Reading a nanobody interface edit by edit: a CHY-type domain-containing protein as target

Target, a CHY-type domain-containing protein: MSRPTVRGAVIDDQTRCRHWHGPYDVVAIKFACCGDFYPCISCHAEATEHPVRRWPISQRADPAVLCGVCGHLLTIDDYLVATSCPACSAAFNPRCSLHHHLYFELAGETGSAAPDPNAKVEM
Starting binder, a nanobody: QVQLQESGGGLVQAGGSLRLSCAASGSITYNQLLTWYRQAPGKQREWVATMVFRGVTLYASSVEGRFTLSRDNAKNTVYLQMNSLKPEDTAVYYCNLENYENDYWGQGTQVTVSS

Here is the predicted structure of the unmutated complex.
Amino acid sequence: MSRPTVRGAVIDDQTRCRHWHGPYDVVAIKFACCGDFYPCISCHAEATEHPVRRWPISQRADPAVLCGVCGHLLTIDDYLVATSCPACSAAFNPRCSLHHHLYFELAGETGSAAPDPNAKVEM
Amino acid sequence: QVQLQESGGGLVQAGGSLRLSCAASGSITYNQLLTWYRQAPGKQREWVATMVFRGVTLYASSVEGRFTLSRDNAKNTVYLQMNSLKPEDTAVYYCNLENYENDYWGQGTQVTVSS
């Protein structure tokens, strides 16, 4: 089975895009609203005119996450707890946990992983 | 470097409205996500809303239908219109601007909703 086509402003074979192209930006997401894979929400917004819809909690068994390094598909449930690809061990961008709420409905929508602004003030 | 300044916070009665502003010292172009978070004393920081390039917006379930994001590109400013405010909306509101290389935070603006 060939891996899914990734749409958007893709710049390499590992699904890095114009918006996110660091060494660990190797994930593409299937969007609940259209079923197409994009590297990020900005790629989707540039390429489409339909409203964005997030995956409901009830649909987290869907294999909606593509590892751009090896082509493995992760379920949403597995992706939400992953720091790396379970098939090839490629590290995922650690900041991805700050962005899960853009793609998936979460129980308790906290920004607990966001930097503490008080720590920056002490610098 | 981009600096962010929130404004528009204050004291308002339940059911009232406020408009918060997040003014950036530089362009808020398509490479950036602008997010409002809020934090009440003793609680974890909570995601409120995100504006993506081209004006696509997403909202936390607790504020959807009551809060609206908009922007004025000429002023490099994003607005959070907060309607039908409740006491549980009381918090310091922070804007965050994020791209591939950078993560910028404002200092916060206090919103207090009295019953």

Residues are numbered sequentially along each chain as shown. The target site combines helical residues, including Ile41, Ser42, Ala45, Glu46, Arg95, His99 and Leu102, with loop residues such as Arg18, His19, Trp20, His21, Gly22 and Glu109. It therefore offers greasy, aromatic and charged surfaces close together. The nanobody meets it with its three binding loops (CDR1, CDR2 and CDR3) and part of its framework. All structures and outcomes here are computed, not measured, and the predicted effects on binding may be mistaken. Each trial edits the baseline, the best design so far, which at first is the starting binder.

Trial 1 combines F53Y in CDR2 with E98D and D103E in CDR3. What do three such conservative edits do?
Prediction: the design scores level with the baseline, which stays. Binder Glu98 packs on target Trp20, Arg95 and His99, with a salt bridge to Arg95 and a hydrogen bond to His99. Asp98 loses the packing but keeps both polar links, probably because it keeps the negative charge. Tyr53 still packs on target Glu46 and adds Ala45, while residue 103 stays at the margin.

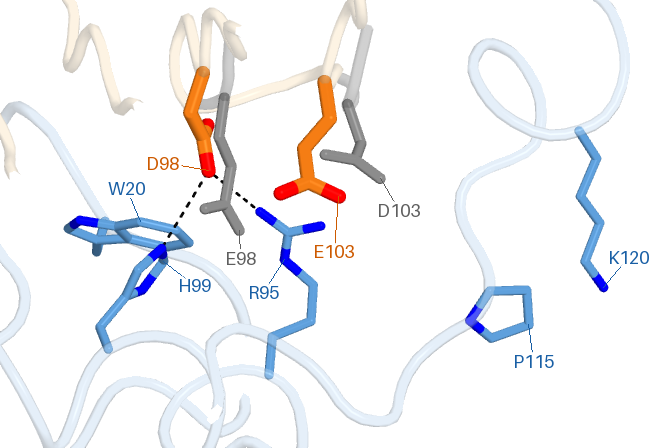
Close-up of E98D and D103E, with the old side chains gray, the new ones orange, and target residues Trp20, Arg95, His99, Pro115 and Lys120 blue. The close-ups each come from a single predicted structure, whose polar contacts are dashed; some don't hold up in repeat predictions, and the text doesn't count them.

Trial 2 makes Y30A in CDR1 with R54W and V56I in CDR2. Can the design spare these side chains?
Prediction: it scores below the baseline, which is kept. Binder Tyr30 packs on target Arg18 and His19 and hydrogen-bonds to Arg18; Ala30 does neither, being too small to reach as far. Binder Arg54 packs on target Glu46, but Trp54 finds no steady partner. Ile56 holds Ala45 and loses Val52. The trial cannot divide the blame among the three.

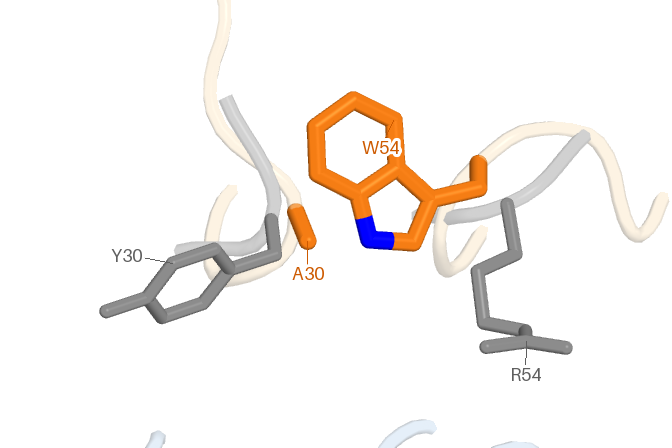
Close-up of Y30A and R54W, with the old binder laid onto the new pose and no target residue near enough to draw.

Trial 3 pairs V56I in CDR2 with E98R in CDR3, which reverses a charge. How does the design respond?
Prediction: it scores below the baseline, so neither edit is carried forward. Arg98 still packs on target Trp20 and His99 and hydrogen-bonds to His99, but the salt bridge to target Arg95 is gone. Two positive charges now sit close together, a likely cost. Ile56 also loosens its hold on target Ala45 and Val52, so E98R may not be the only cause.

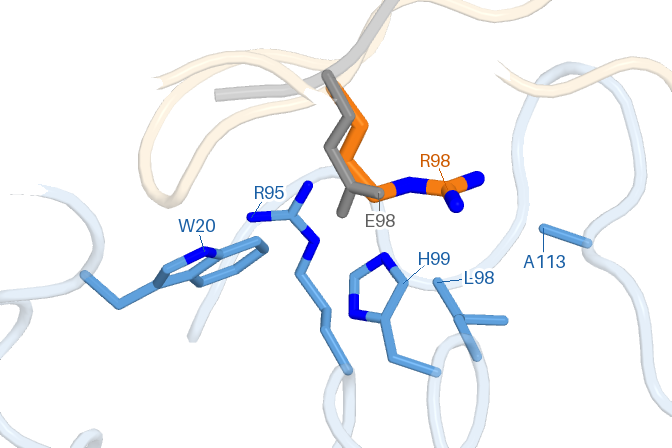
Close-up of E98R beside target residues Trp20, Arg95, Leu98, His99 and Ala113.

Trial 4 trims three side chains: N31A in CDR1, and F53I and L58A in CDR2. Is the lost bulk missed?
Prediction: the result is level, and the baseline stands. Binder Leu58 packs on target Ile41, Arg54 and Leu102, and Ala58 gives up nearly all of that. Ile53 keeps Glu46 and adds Ser42, while residue 31 had only marginal contact to lose. Elsewhere, binder Gln32 gains packing on His19 and a hydrogen bond to Ser42, and Leu33 packs on Leu102. These gains may offset the loss at 58.

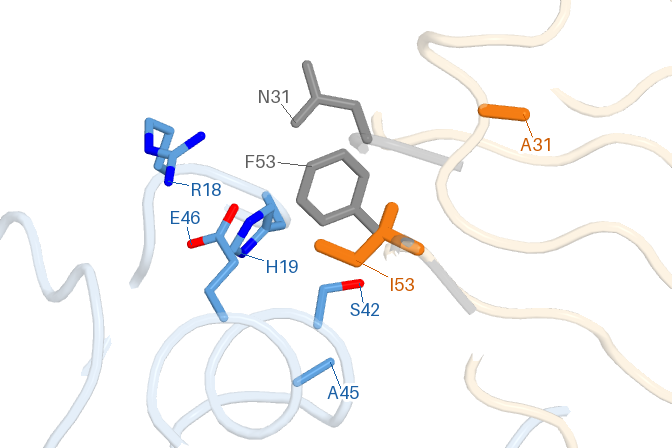
Close-up of N31A and F53I beside target residues Arg18, His19, Ser42, Ala45 and Glu46.

Trial 5 makes V52M in CDR2 and Y100S in CDR3. What follows when one side chain grows and an aromatic one shrinks?
Prediction: the design scores below the baseline, which remains. Binder Tyr100 packs on target Trp20, His21 and Gly22; Ser100 keeps only Trp20, plausibly because it has no ring to spread over the others. Met52 holds Ile41 but loses Ser42, and binder Leu58 loses Ile41 and Arg54. The two edits are not separated.

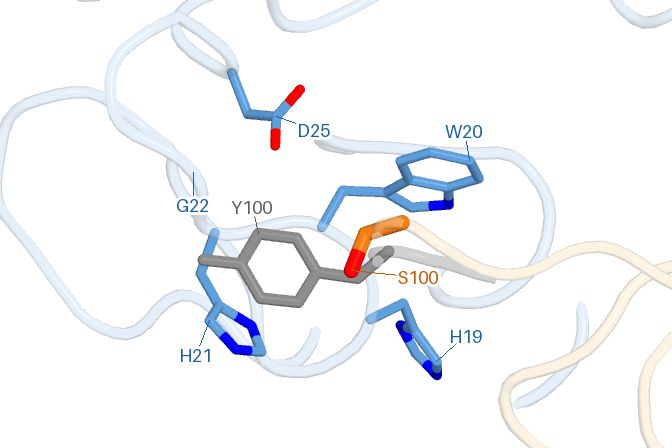
Close-up of Y100S beside target residues His19, Trp20, His21, Gly22 and Asp25.

Trial 6 makes N31D in CDR1 and Y100F in CDR3. Does residue 100 need its hydroxyl group, and does a negative charge suit position 31?
Prediction: the design scores above the baseline, and both edits are carried forward. Phe100 keeps all the packing of Tyr100 on target Trp20, His21 and Gly22, which suggests that the ring matters more than the hydroxyl. Asp31 stays at the edge of Arg18 and His19, as Asn31 did. Binder Trp47 even loses a hydrogen bond to His101, so the contacts do not explain the gain.

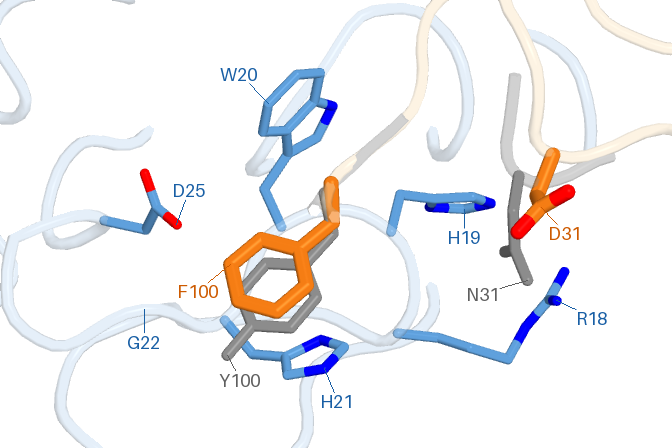
Close-up of N31D and Y100F beside target residues Arg18, His19, Trp20, His21, Gly22 and Asp25.

Trial 7 starts from that new baseline and makes L33A in CDR1 and V52I in CDR2. How much can two modest changes in size matter?
Prediction: the design scores far below the baseline, which stays. Leu33 lies loosely against target Ile41, Ser42, His99 and Leu102, and Ala33 loses even that, presumably for want of size. Ile52 keeps Ile41 but drops Ser42. Such small changes in contact do not account for so large a fall.

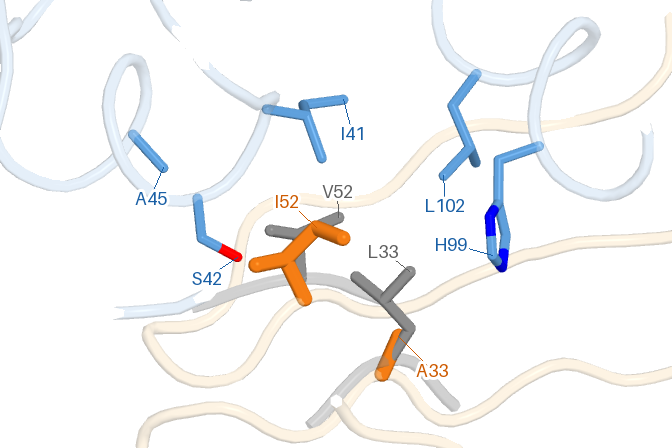
Close-up of L33A and V52I beside target residues Ile41, Ser42, Ala45, His99 and Leu102.

Trial 8 makes D31L in CDR1 and E98D in CDR3. Will the design accept a greasy residue at 31 and a shorter acid at 98?
Prediction: it scores far below the baseline, which is retained. Asp98 keeps its salt bridge to target Arg95 and its hydrogen bond to His99, whereas Leu31 has no steady contact. The binder also shifts on the target, and its Arg45, Trp47 and Phe53 lose packing on Pro117, Glu109 and Ala45. Losing the charge at 31 may contribute, but the pair leaves this open.

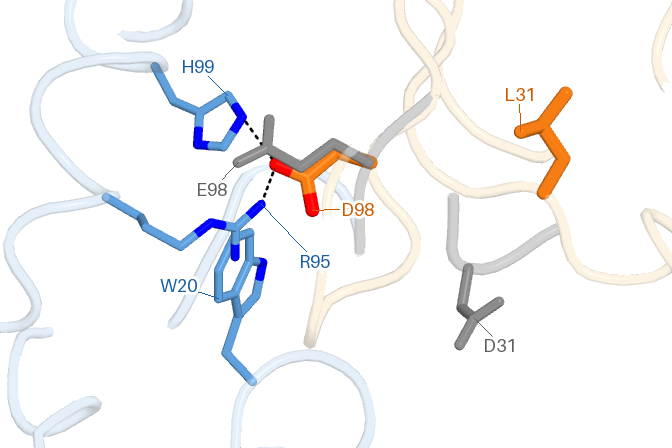
Close-up of D31L and E98D, with the old binder laid onto the new pose, beside target residues Trp20, Arg95 and His99.

Trial 9 makes a single edit, L33Q in CDR1. Does a polar side chain suit this spot?
Prediction: no, the design scores below the baseline, which is unchanged. Gln33 lies loosely near target Trp20, Ile41, His99 and Leu102, much as Leu33 did, and gains no hydrogen bond. A likely reason is that a polar group goes unsatisfied beside greasy Ile41 and Leu102.

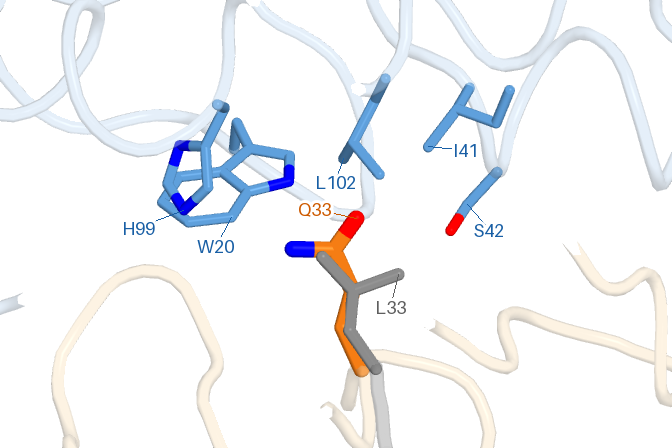
Close-up of L33Q beside target residues Trp20, Ile41, Ser42, His99 and Leu102.

Trial 10 puts three edits in CDR2: V52I, V56I and Y59F. Does extra grease help here?
Prediction: the design scores far below the baseline, which holds. Ile52 packs on target Ile41 and Ala45 but loses Ser42, Ile56 keeps Ala45, and residue 59 stays loosely near target Arg54. Binder Trp47 loses packing on Glu109, and Leu58 on Arg54. The added bulk may disturb the fit, though no single edit can be blamed.

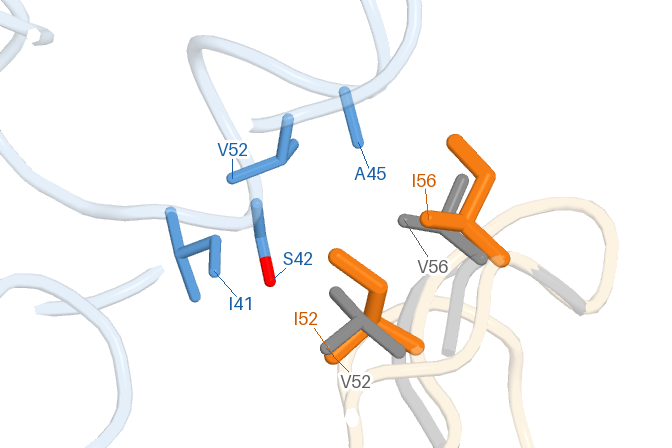
Close-up of V52I and V56I beside target residues Ile41, Ser42, Ala45 and Val52.

Trial 11 makes L33Y in CDR1 and L58V in CDR2. Can an aromatic residue at 33 make up for a smaller one at 58?
Prediction: the design scores level with the baseline, which stays. Tyr33 packs on target Trp20, Ile41, His99 and Leu102 and hydrogen-bonds to Trp20, contacts that its ring and hydroxyl make possible. Val58 keeps target Arg54 but loses Ile41 and Leu102. A gain at 33 may be cancelling a loss at 58.

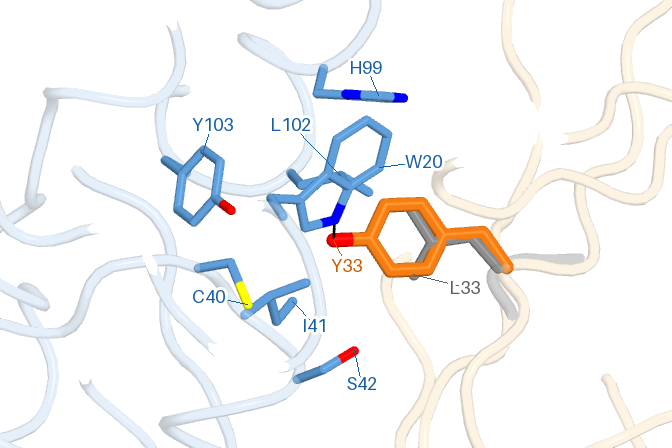
Close-up of L33Y beside target residues Trp20, Cys40, Ile41, Ser42, His99, Leu102 and Tyr103.

Trial 12 makes T50Y and F53K in CDR2 and E98W in CDR3. Can the interface absorb three changes of character at once?
Prediction: the design scores far below the baseline, which is kept. The model does not settle on a trustworthy placement, so the new contacts cannot be read. Before the edits, binder Thr50 packs on target Leu102, Phe53 on Ala45 and Glu46, and Glu98 pairs with Arg95. Trp98 has no charge to offer Arg95, one plausible cost among several.

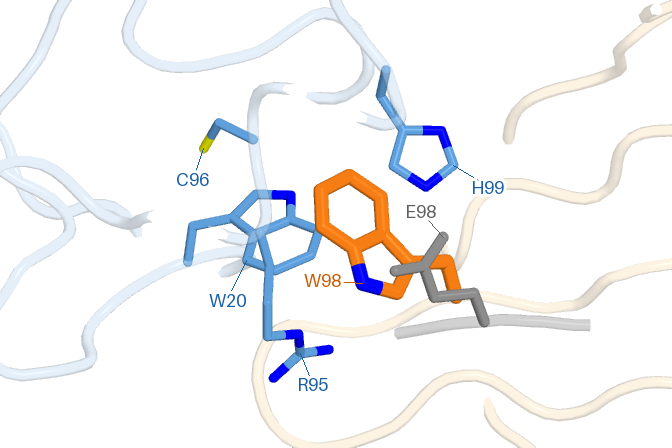
Close-up of E98W beside target residues Trp20, Arg95, Cys96 and His99.

Trial 13 makes V52I and F53V in CDR2 and F100P in CDR3. What becomes of the design without its ring at 100?
Prediction: it scores below the baseline, and no edit is carried forward. Pro100 packs only on target Trp20, losing His21 and Gly22, though its backbone gains a hydrogen bond to Arg95. Val53 packs on Ser42, Ala45 and Glu46, and binder Arg54 gains hydrogen bonds to the backbone of Ala45, Glu46 and Thr48. The lost aromatic surface may outweigh these gains, but V52I clouds the reading.

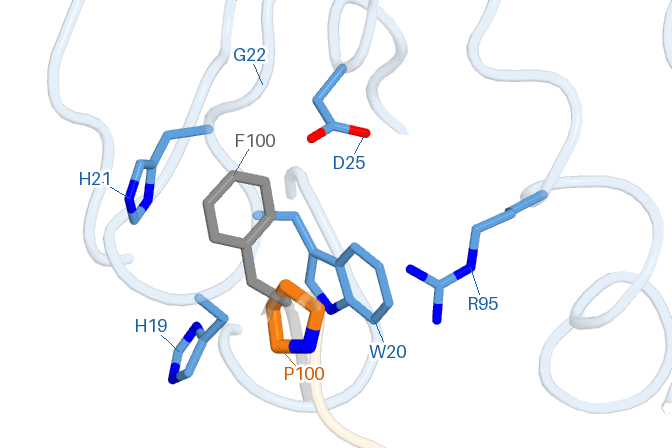
Close-up of F100P beside target residues His19, Trp20, His21, Gly22, Asp25 and Arg95.

Trial 14 makes V52L alone, in CDR2. Is valine's size important at this position?
Prediction: it seems so, as the design scores below the baseline, which stands. Leu52 still packs on target Ile41 but loses Ser42. The larger side chain probably fits this spot less well.

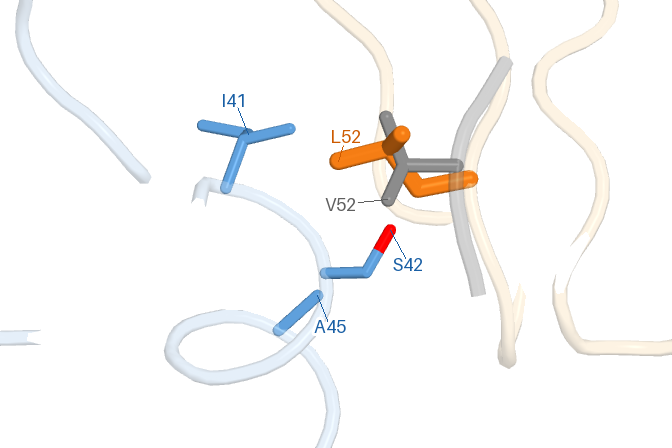
Close-up of V52L beside target residues Ile41, Ser42 and Ala45.

Trial 15 makes F53V alone, in CDR2. Is a smaller greasy residue enough here?
Prediction: the design scores above the baseline, and F53V is carried forward. Phe53 packs on target Ala45 and Glu46; Val53 keeps Ala45 and exchanges Glu46 for Ser42. Neighboring binder Arg54 now hydrogen-bonds to the backbone of Ala45, Glu46 and Thr48. The smaller side chain may leave Arg54 room to do so.

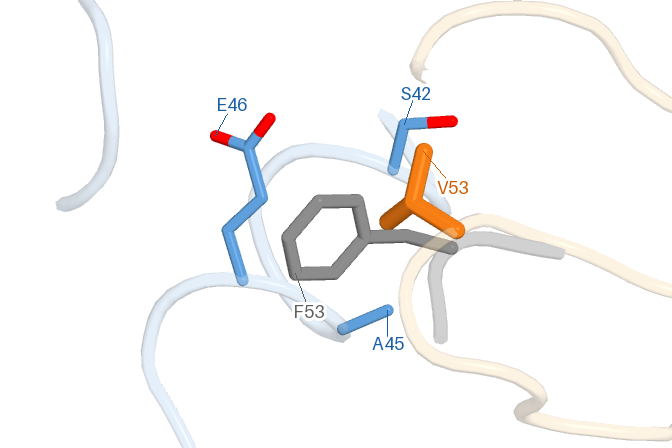
Close-up of F53V beside target residues Ser42, Ala45 and Glu46.

Trial 16 builds on that design with F100Q alone, in CDR3. Can a polar side chain stand in for the ring?
Prediction: the design scores level with the baseline, which stays. Gln100 packs on target Trp20 and His21 but loses Gly22, and its side chain hydrogen-bonds to the backbone of His21. That polar link may repay the lost aromatic packing.

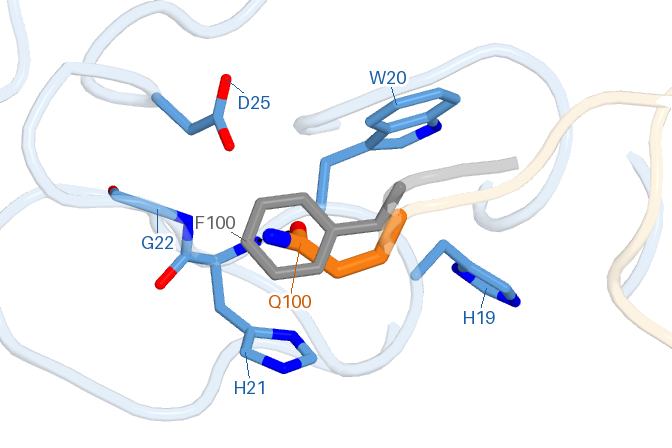
Close-up of F100Q beside target residues His19, Trp20, His21, Gly22 and Asp25.

Trial 17 makes Q32A and L33Y in CDR1 and D103L in CDR3. What do these three do together?
Prediction: the design scores above the baseline, and all three are carried forward. Tyr33 again packs on target Trp20, Ile41, His99 and Leu102 and hydrogen-bonds to Trp20. Leu103 packs on Val121, a greasy pairing where Asp103 had no steady contact. Residue 32 touches nothing steadily before or after. The new contacts at 33 and 103 plausibly help, but their shares are unknown.

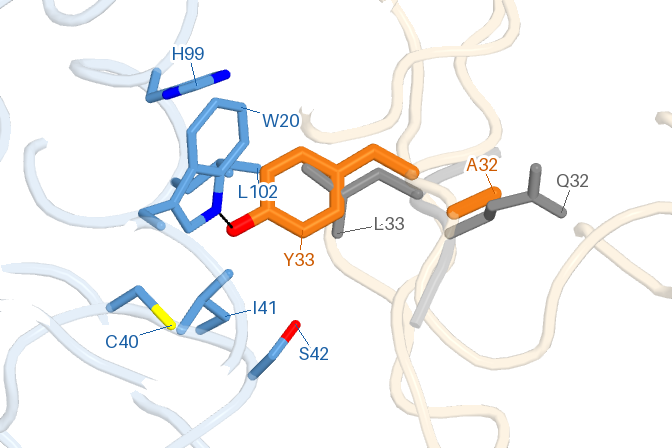
Close-up of Q32A and L33Y beside target residues Trp20, Cys40, Ile41, Ser42, His99 and Leu102.

The best design overall is the one from trial 17. It carries N31D, Q32A, L33Y, F53V, Y100F and D103L, and its predicted score is far above that of the starting binder.
Best design: QVQLQESGGGLVQAGGSLRLSCAASGSITYDAYLTWYRQAPGKQREWVATMVVRGVTLYASSVEGRFTLSRDNAKNTVYLQMNSLKPEDTAVYYCNLENFENLYWGQGTQVTVSS

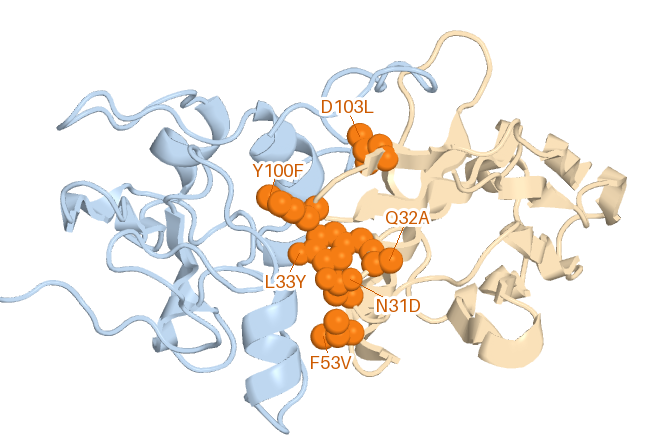
The whole final complex, with the target pale blue, the binder pale orange, and the side chains that differ from the start shown as orange spheres.

What does this target want from a binder? At position 98 the predictions favor an acid facing target Arg95. Aspartate keeps the salt bridge, while arginine and tryptophan appear only in designs that score lower. Position 100 favors a side chain that covers Trp20 and His21: phenylalanine does so, glutamine matches it by another route, and serine and proline, each tried in company, cover less.

In CDR1, position 33 favors tyrosine, which can both pack and hydrogen-bond. Glutamine alone scores lower there, and alanine does so alongside V52I. Aspartate at 31 belongs to the best design, although its own effect is never isolated.

In CDR2, position 52 favors valine against Ile41 and Ser42. Leucine alone lowers the score, and isoleucine and methionine appear only in lower-scoring groups. Position 53 favors a small greasy valine, beside an arginine at 54 that can reach the target's backbone. Valine also looks the safer choice at 56, since isoleucine never appears in a design that holds level, though it is never tried alone. Position 58 seems more forgiving, as smaller residues there hold level when other edits accompany them. At the edge, leucine at 103 offers a plausible greasy contact with Val121.

The things to avoid are a positive charge facing Arg95, extra bulk at 52, and an unsatisfied polar group at 33.